# Mutating a minibinder against an HNH domain-containing protein

The target was an HNH domain-containing protein, or possibly one domain of it: MTPGLLRCMYCGDNLGTDIDHFEPIARAPLRTFDWHNHLLACAYCNSNQKRDRFPTDPASGTPLLIDPATEDPADHLLLYLESGAYQGLTAKGHATIDVFALNSRAELVRGRRLAFTVVKALLRDWHTRTTAGDHATAAEIADALDLLWQADVVRAVYRLTDNRPLAEVVLGPEAFTALTALT

The starting design was a helical minibinder of 71 residues: MAHLSPENRARAIRLIEALVADKGGQPVTLAEIRQQHEDAKPYFGPPDAFGNLTDDDWLELAREVRRRLAQ

A model of the two together, with the target as the first chain:
Amino acid sequence: MTPGLLRCMYCGDNLGTDIDHFEPIARAPLRTFDWHNHLLACAYCNSNQKRDRFPTDPASGTPLLIDPATEDPADHLLLYLESGAYQGLTAKGHATIDVFALNSRAELVRGRRLAFTVVKALLRDWHTRTTAGDHATAAEIADALDLLWQADVVRAVYRLTDNRPLAEVVLGPEAFTALTALT
Amino acid sequence: MAHLSPENRARAIRLIEALVADKGGQPVTLAEIRQQHEDAKPYFGPPDAFGNLTDDDWLELAREVRRRLAQ
């Protein structure tokens, strides 16, 4: 799964410019050529935050960082859509927030808030365009949602379809109608 | 209810309206409202969109929604 077009798989915001080894080569040299150990990452996440840090559960030895290639972040993180903040649900979630500074890097938090605003606007415009019969533009909007940065924000919005009354309150009626049509 | 912003009051009214619609027009109970408030916490977080509404506040808003639908 690639988080938006060419976006960092750890933070979802910055352009991915590096290939990172999820489990560091010094720790697991046999995984050097393992496809699943290679992640697109921005320099800030790769070089400044993660580097060789790879916390493990002291009792079991299992990794405490979310592997974005194989795991669903929603199992470990809760995203507050309006604030852009994460809450850790598991030890892995807590460690991932800490290592990558997902709540203390203010630009990431602002980026998630902005992405939520953009998703709502795109859903409203999809509804407007579909109602007007402009299906070509509506298709372009659907493509934009598929490629948006902060893909975890988009996925969190899509999960609202499981609770119609709440989804309508969160999104408003036009965006909610669009969401139900697209999912 | 003087402590609730106009925006948050409108959100609370929309929640009750959406619940009524989801139930095919049946009255909503306080228990149903409480459940939706708990379900909303993952999306709004602290502070939540409904602030500190009391049970009496929610019931008054539910009466307001019923009045609007009766018109």

The site had two neighbouring parts. On the target's helical side, Pro165, Leu166, Val169 and Val170 formed a hydrophobic patch near Leu160, Asn163 and Arg164. Beside it, a strand carrying Leu78 and Tyr80 led into a loop with Leu81 and Glu82.

The binder's first helix lay across target Pro165 and Val169, while its second helix and the following loop reached from Asn163 to the strand. All structures and outcomes here were computed, not measured, and changes in binding reflect how a structure prediction model rated each mutant's interface.

## F44V

F44V reduced predicted binding relative to the starting design, which remained the current lead. Binder Phe44, in the loop after the second helix, had rested against target Glu82 and Val170. With valine, the binder could not be placed reliably, so there were no new contacts to read. A short, branched side chain may have lacked the ring's reach.

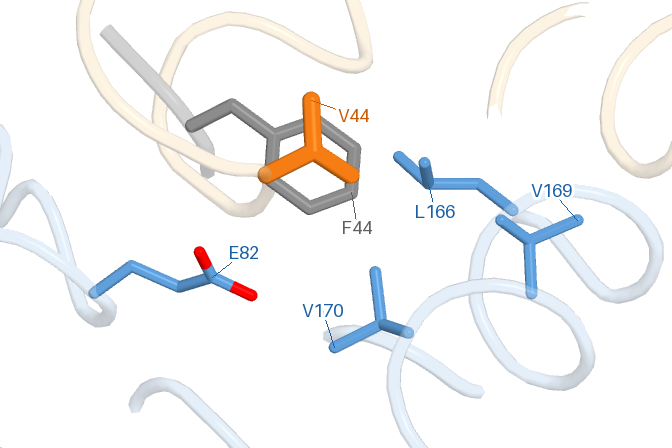
F44V, with the old side chain in gray, the new one in orange, and target Glu82, Leu166, Val169 and Val170 in blue. Only one of the repeated predictions is pictured each time, with dashes for its possible hydrogen bonds; the discussion ignores those that don't recur across predictions.

## L15A + F44M

The predicted effect of L15A + F44M was negative, and the pair was dropped. Binder Leu15, on the first helix, had covered target Pro165 and Val169, so this mutant trimmed one hydrophobic contact while replacing the Phe44 ring with a flexible chain. The binding mode was again uncertain, and the loss could not be divided between the mutations.

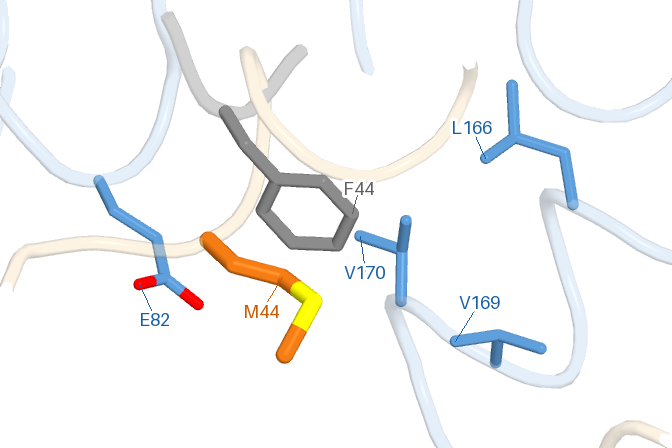
F44M beside target Glu82, Leu166, Val169 and Val170.

## L19M

L19M improved predicted binding and became the current lead. Both leucine and methionine at this first-helix position touched target Pro165, while elsewhere binder Asp39 lost its hydrogen bond to target Asn163. Unbranched methionine may have fitted the proline ring better, but the contacts alone did not explain the gain.

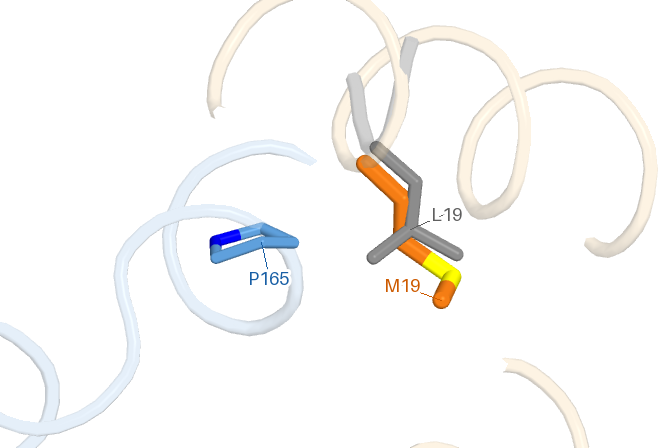
L19M next to target Pro165.

## Q36F + L59D

Q36F + L59D gave a predicted loss against the L19M lead and was discarded. Binder Gln36, on the second helix, had hydrogen-bonded to target Asn163. Phenylalanine lay against Asn163, Pro165 and Leu166 but could not make that bond. Binder position 59 had no lasting contact with the target in either form, though a charge replacing leucine could have unsettled the third helix. Either mutation might have been responsible.

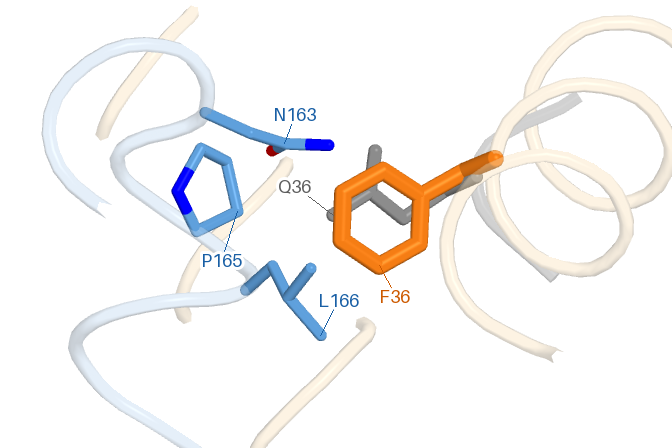
Q36F with target Asn163, Pro165 and Leu166.

## D22M

D22M was predicted to be harmful and was not kept. In the current lead, Asp22 on the binder's first helix touched target Pro165 and formed a salt bridge with Arg164. Methionine contacted both and also reached target Phe176, but the extra nonpolar contact apparently did not make up for the charge pair.

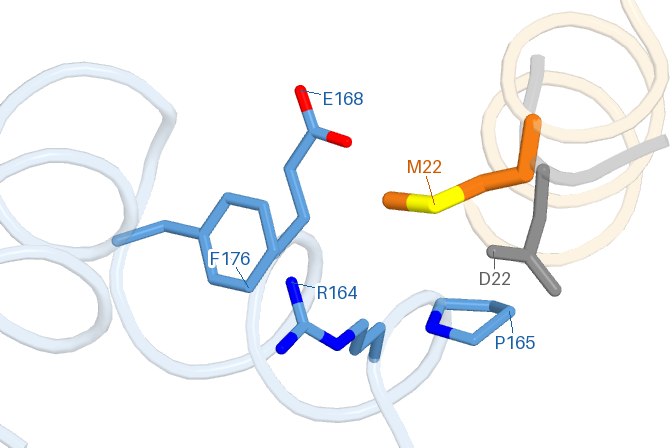
D22M among target Arg164, Pro165, Glu168 and Phe176.

## Q36K

Q36K was expected to reduce affinity, so glutamine stayed. Lysine leaned on target Asn163 and Pro165 without the hydrogen bond to Asn163, while binder Arg11 gained contact with target Val169. Both replacements of Gln36 had now lost that bond, suggesting that a neutral amide suited this polar spot.

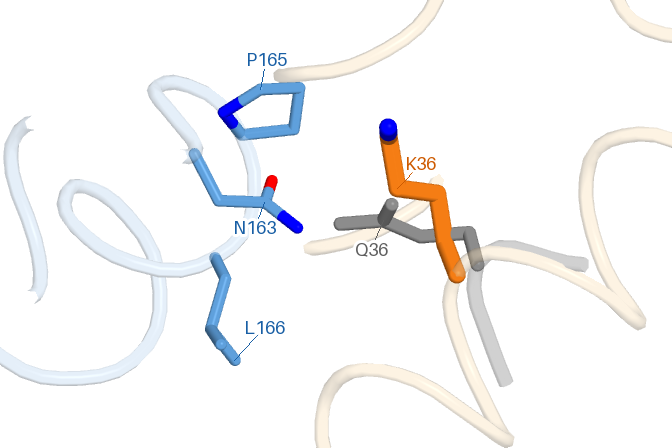
Q36K near target Asn163, Pro165 and Leu166.

## A18V + K41Q

Predicted binding fell with A18V + K41Q, and neither mutation was carried forward. On the binder's first helix, valine kept the contact Ala18 had with target Pro165 and added Glu168, which also formed a salt bridge with binder Arg14. At position 41 on the second helix, lysine and glutamine alike only grazed target Tyr80. These contacts offered no clear reason for the loss.

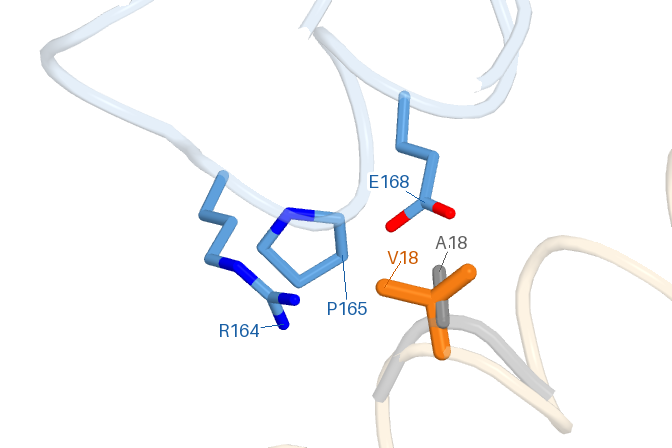
A18V alongside target Arg164, Pro165 and Glu168.

## K41R

K41R brought a predicted gain and joined L19M in the current lead. Where lysine had only brushed target Tyr80, arginine hydrogen-bonded to it, plausibly because the guanidinium group reaches farther and offers several donors. Binder Leu15 also picked up target Leu166, and binder Phe44 reached target Val169, so closer seating on the hydrophobic patch may have contributed.

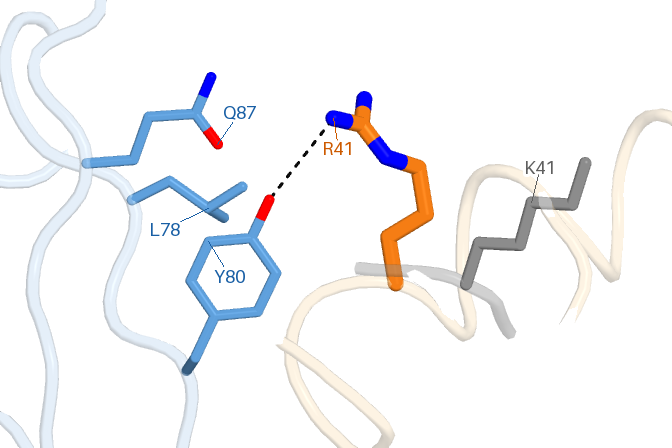
K41R with target Leu78, Tyr80 and Gln87.

## D39I + P42W

D39I + P42W, both on the second helix, had a negative predicted effect and left the current lead in place. Binder residue 39 stayed at the fringe of target Asn163 and Leu166. Binder Pro42 had sat against target Leu78 and shared a backbone hydrogen bond with Leu81. Tryptophan touched target Leu78 and Leu89, but the backbone bond passed to binder Tyr43.

Binder Phe44 gained target Glu82, yet it and Leu15 lost target Leu166, and Tyr43 lost target Val170. The bulky ring may have shifted the binder on the patch, although P42W was not tested alone.

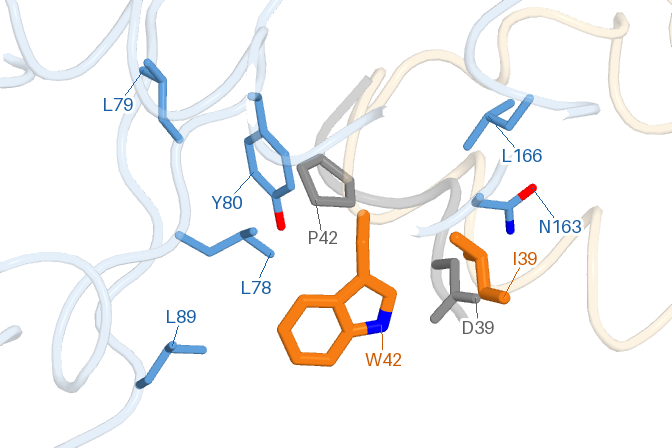
P42W and D39I with target Leu78, Tyr80, Leu89, Asn163 and Leu166.

## D22P

D22P caused a large predicted loss and was rejected. Proline still touched target Pro165 but gave up the salt bridge to Arg164. In addition, binder Met19 lost target Pro165, and binder Leu15 lost target Leu166 and Val169. Proline lacks the amide hydrogen used in helical bonding, so a distorted first helix may explain why it cost more than methionine had.

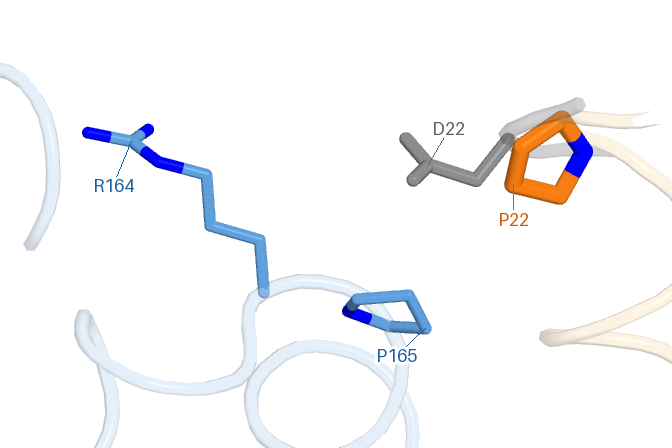
D22P beside target Arg164 and Pro165.

## V28P + P46G

V28P + P46G was predicted to be helpful, and both loop mutations entered the current lead. Binder position 28 made no persistent contact before or after. Binder Pro46 had by now lost its original contact with target Tyr80, and glycine only skimmed that ring. Proline might have stiffened one loop while glycine relaxed the other, but the contacts did not account for the gain, and neither mutation was isolated.

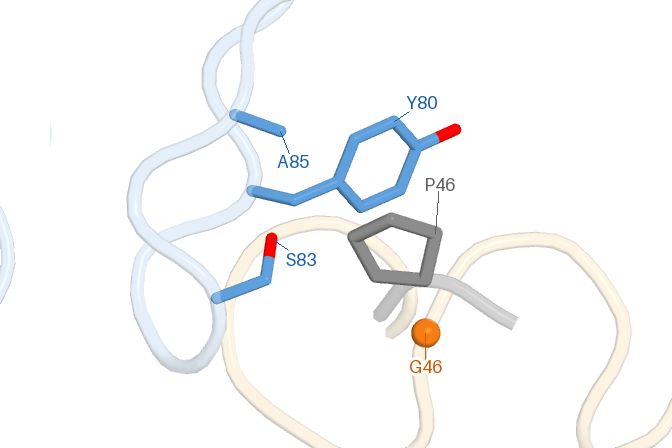
P46G near target Tyr80, Ser83 and Ala85.

## G45R

Predicted binding dropped sharply with G45R, so glycine was retained. The backbone of Gly45, in the binder's loop, had hydrogen-bonded to target Glu82. Arginine lost that bond and brought its positive charge near target Arg113. The bond from binder Arg41 to target Tyr80 and the contact from binder Leu15 to target Leu166 also disappeared. Repulsion was a likely cause, perhaps compounded by the loss of glycine's backbone freedom.

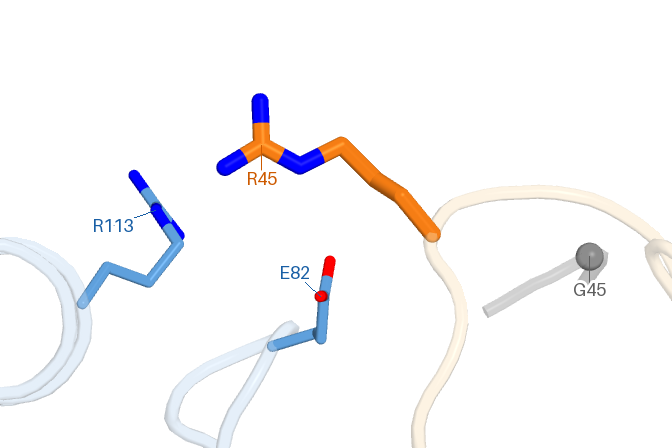
G45R with target Glu82 and Arg113, the old binder superimposed on the new pose.

## R14E + R41K

R14E + R41K left predicted binding essentially unchanged, and the current lead stood. Binder residue 14, on the first helix, touched target Val169 with either charge. Returning to Lys41 removed the hydrogen bond to target Tyr80, leaving only a faint contact. Given the earlier gain from K41R, either that bond mattered less in this background or Glu14 offset its loss.

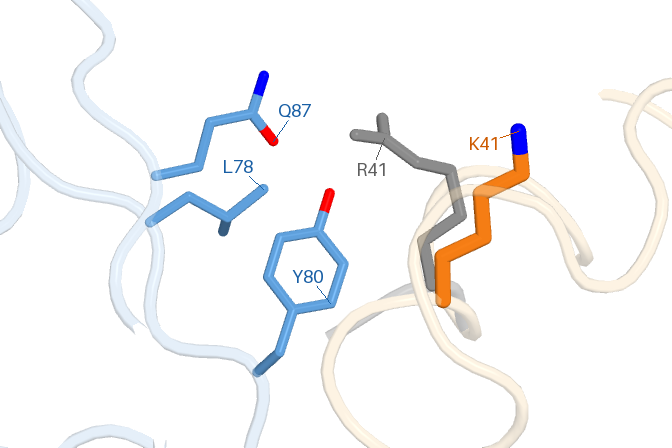
R41K alongside target Leu78, Tyr80 and Gln87.

## L15A

L15A alone was expected to reduce affinity greatly and was set aside. Binder Leu15 had spanned target Pro165, Leu166 and Val169, whereas alanine scarcely reached Val169. Binder Arg41 also lost its bond to target Tyr80. A methyl group probably left the patch underfilled, loosening the fit as far away as the strand.

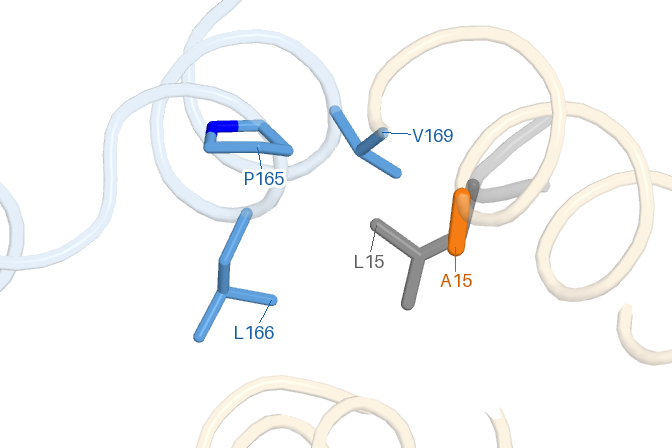
L15A facing target Pro165, Leu166 and Val169.

## R14M

R14M was predicted to be harmless but offered no clear gain, so it was not adopted. Methionine rested on target Val169, as arginine and glutamate had. The contact seemed to depend on the aliphatic stretch common to all three more than on charge.

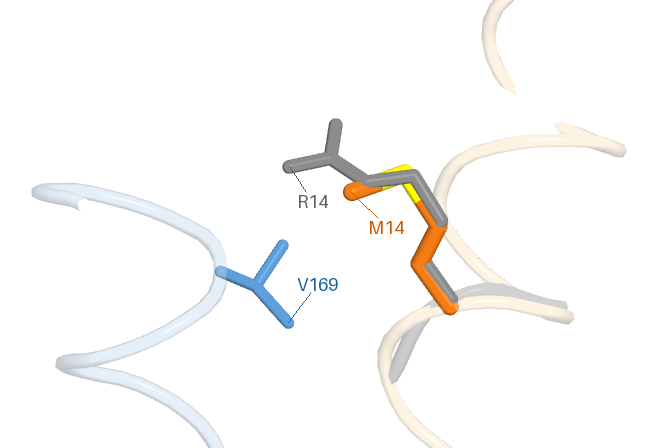
R14M next to target Val169.

## The final design and what the target wants

The best design carried L19M + V28P + K41R + P46G: MAHLSPENRARAIRLIEAMVADKGGQPPTLAEIRQQHEDARPYFGGPDAFGNLTDDDWLELAREVRRRLAQ

Its predicted binding was greatly improved over the start, and its interface was modelled with confidence.

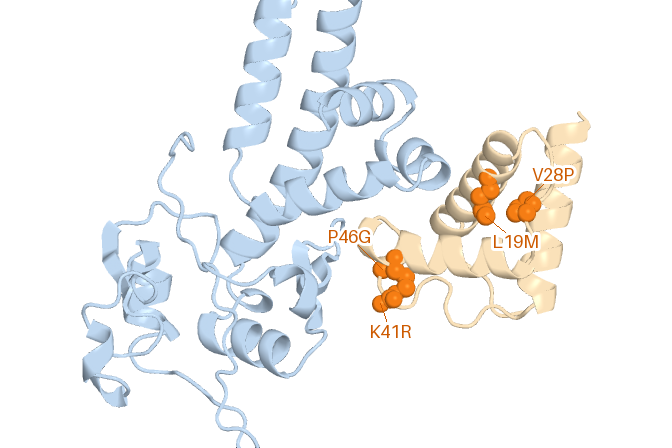
The final complex, with the target in pale blue, the binder in pale orange and the side chains changed from the start as orange spheres.

The predictions favor a binder that covers the target's hydrophobic patch with substantial nonpolar side chains: Leu15 across Pro165, Leu166 and Val169, Met19 on Pro165, and aromatic Phe44 on Leu166, Val169 and Val170. Binder Tyr43 also looked central, nestling among target Leu81, Leu160, Leu166 and Val170 and hydrogen-bonding to the backbone of Ala156, though it was never mutated.

Around that core, they favor an amide at binder position 36 for target Asn163 and, less firmly, arginine at 41 for target Tyr80. Aspartate was preferred at 22, although its salt bridge to target Arg164 was absent from the final model. Binder Pro42 and Gly45 supplied backbone hydrogen bonds to target Leu81 and Glu82, and the unmutated Arg11 paired with Glu82. Binder Pro28 and Gly46 were supported only as a pair, while position 14 appeared tolerant.

The predictions argue against shrinking binder Leu15 or Phe44, putting proline at 22, or placing a large positive side chain at 45, near target Arg113. They also caution against trading a hydrogen bond or salt bridge for extra packing, which did not pay at position 22 or 36.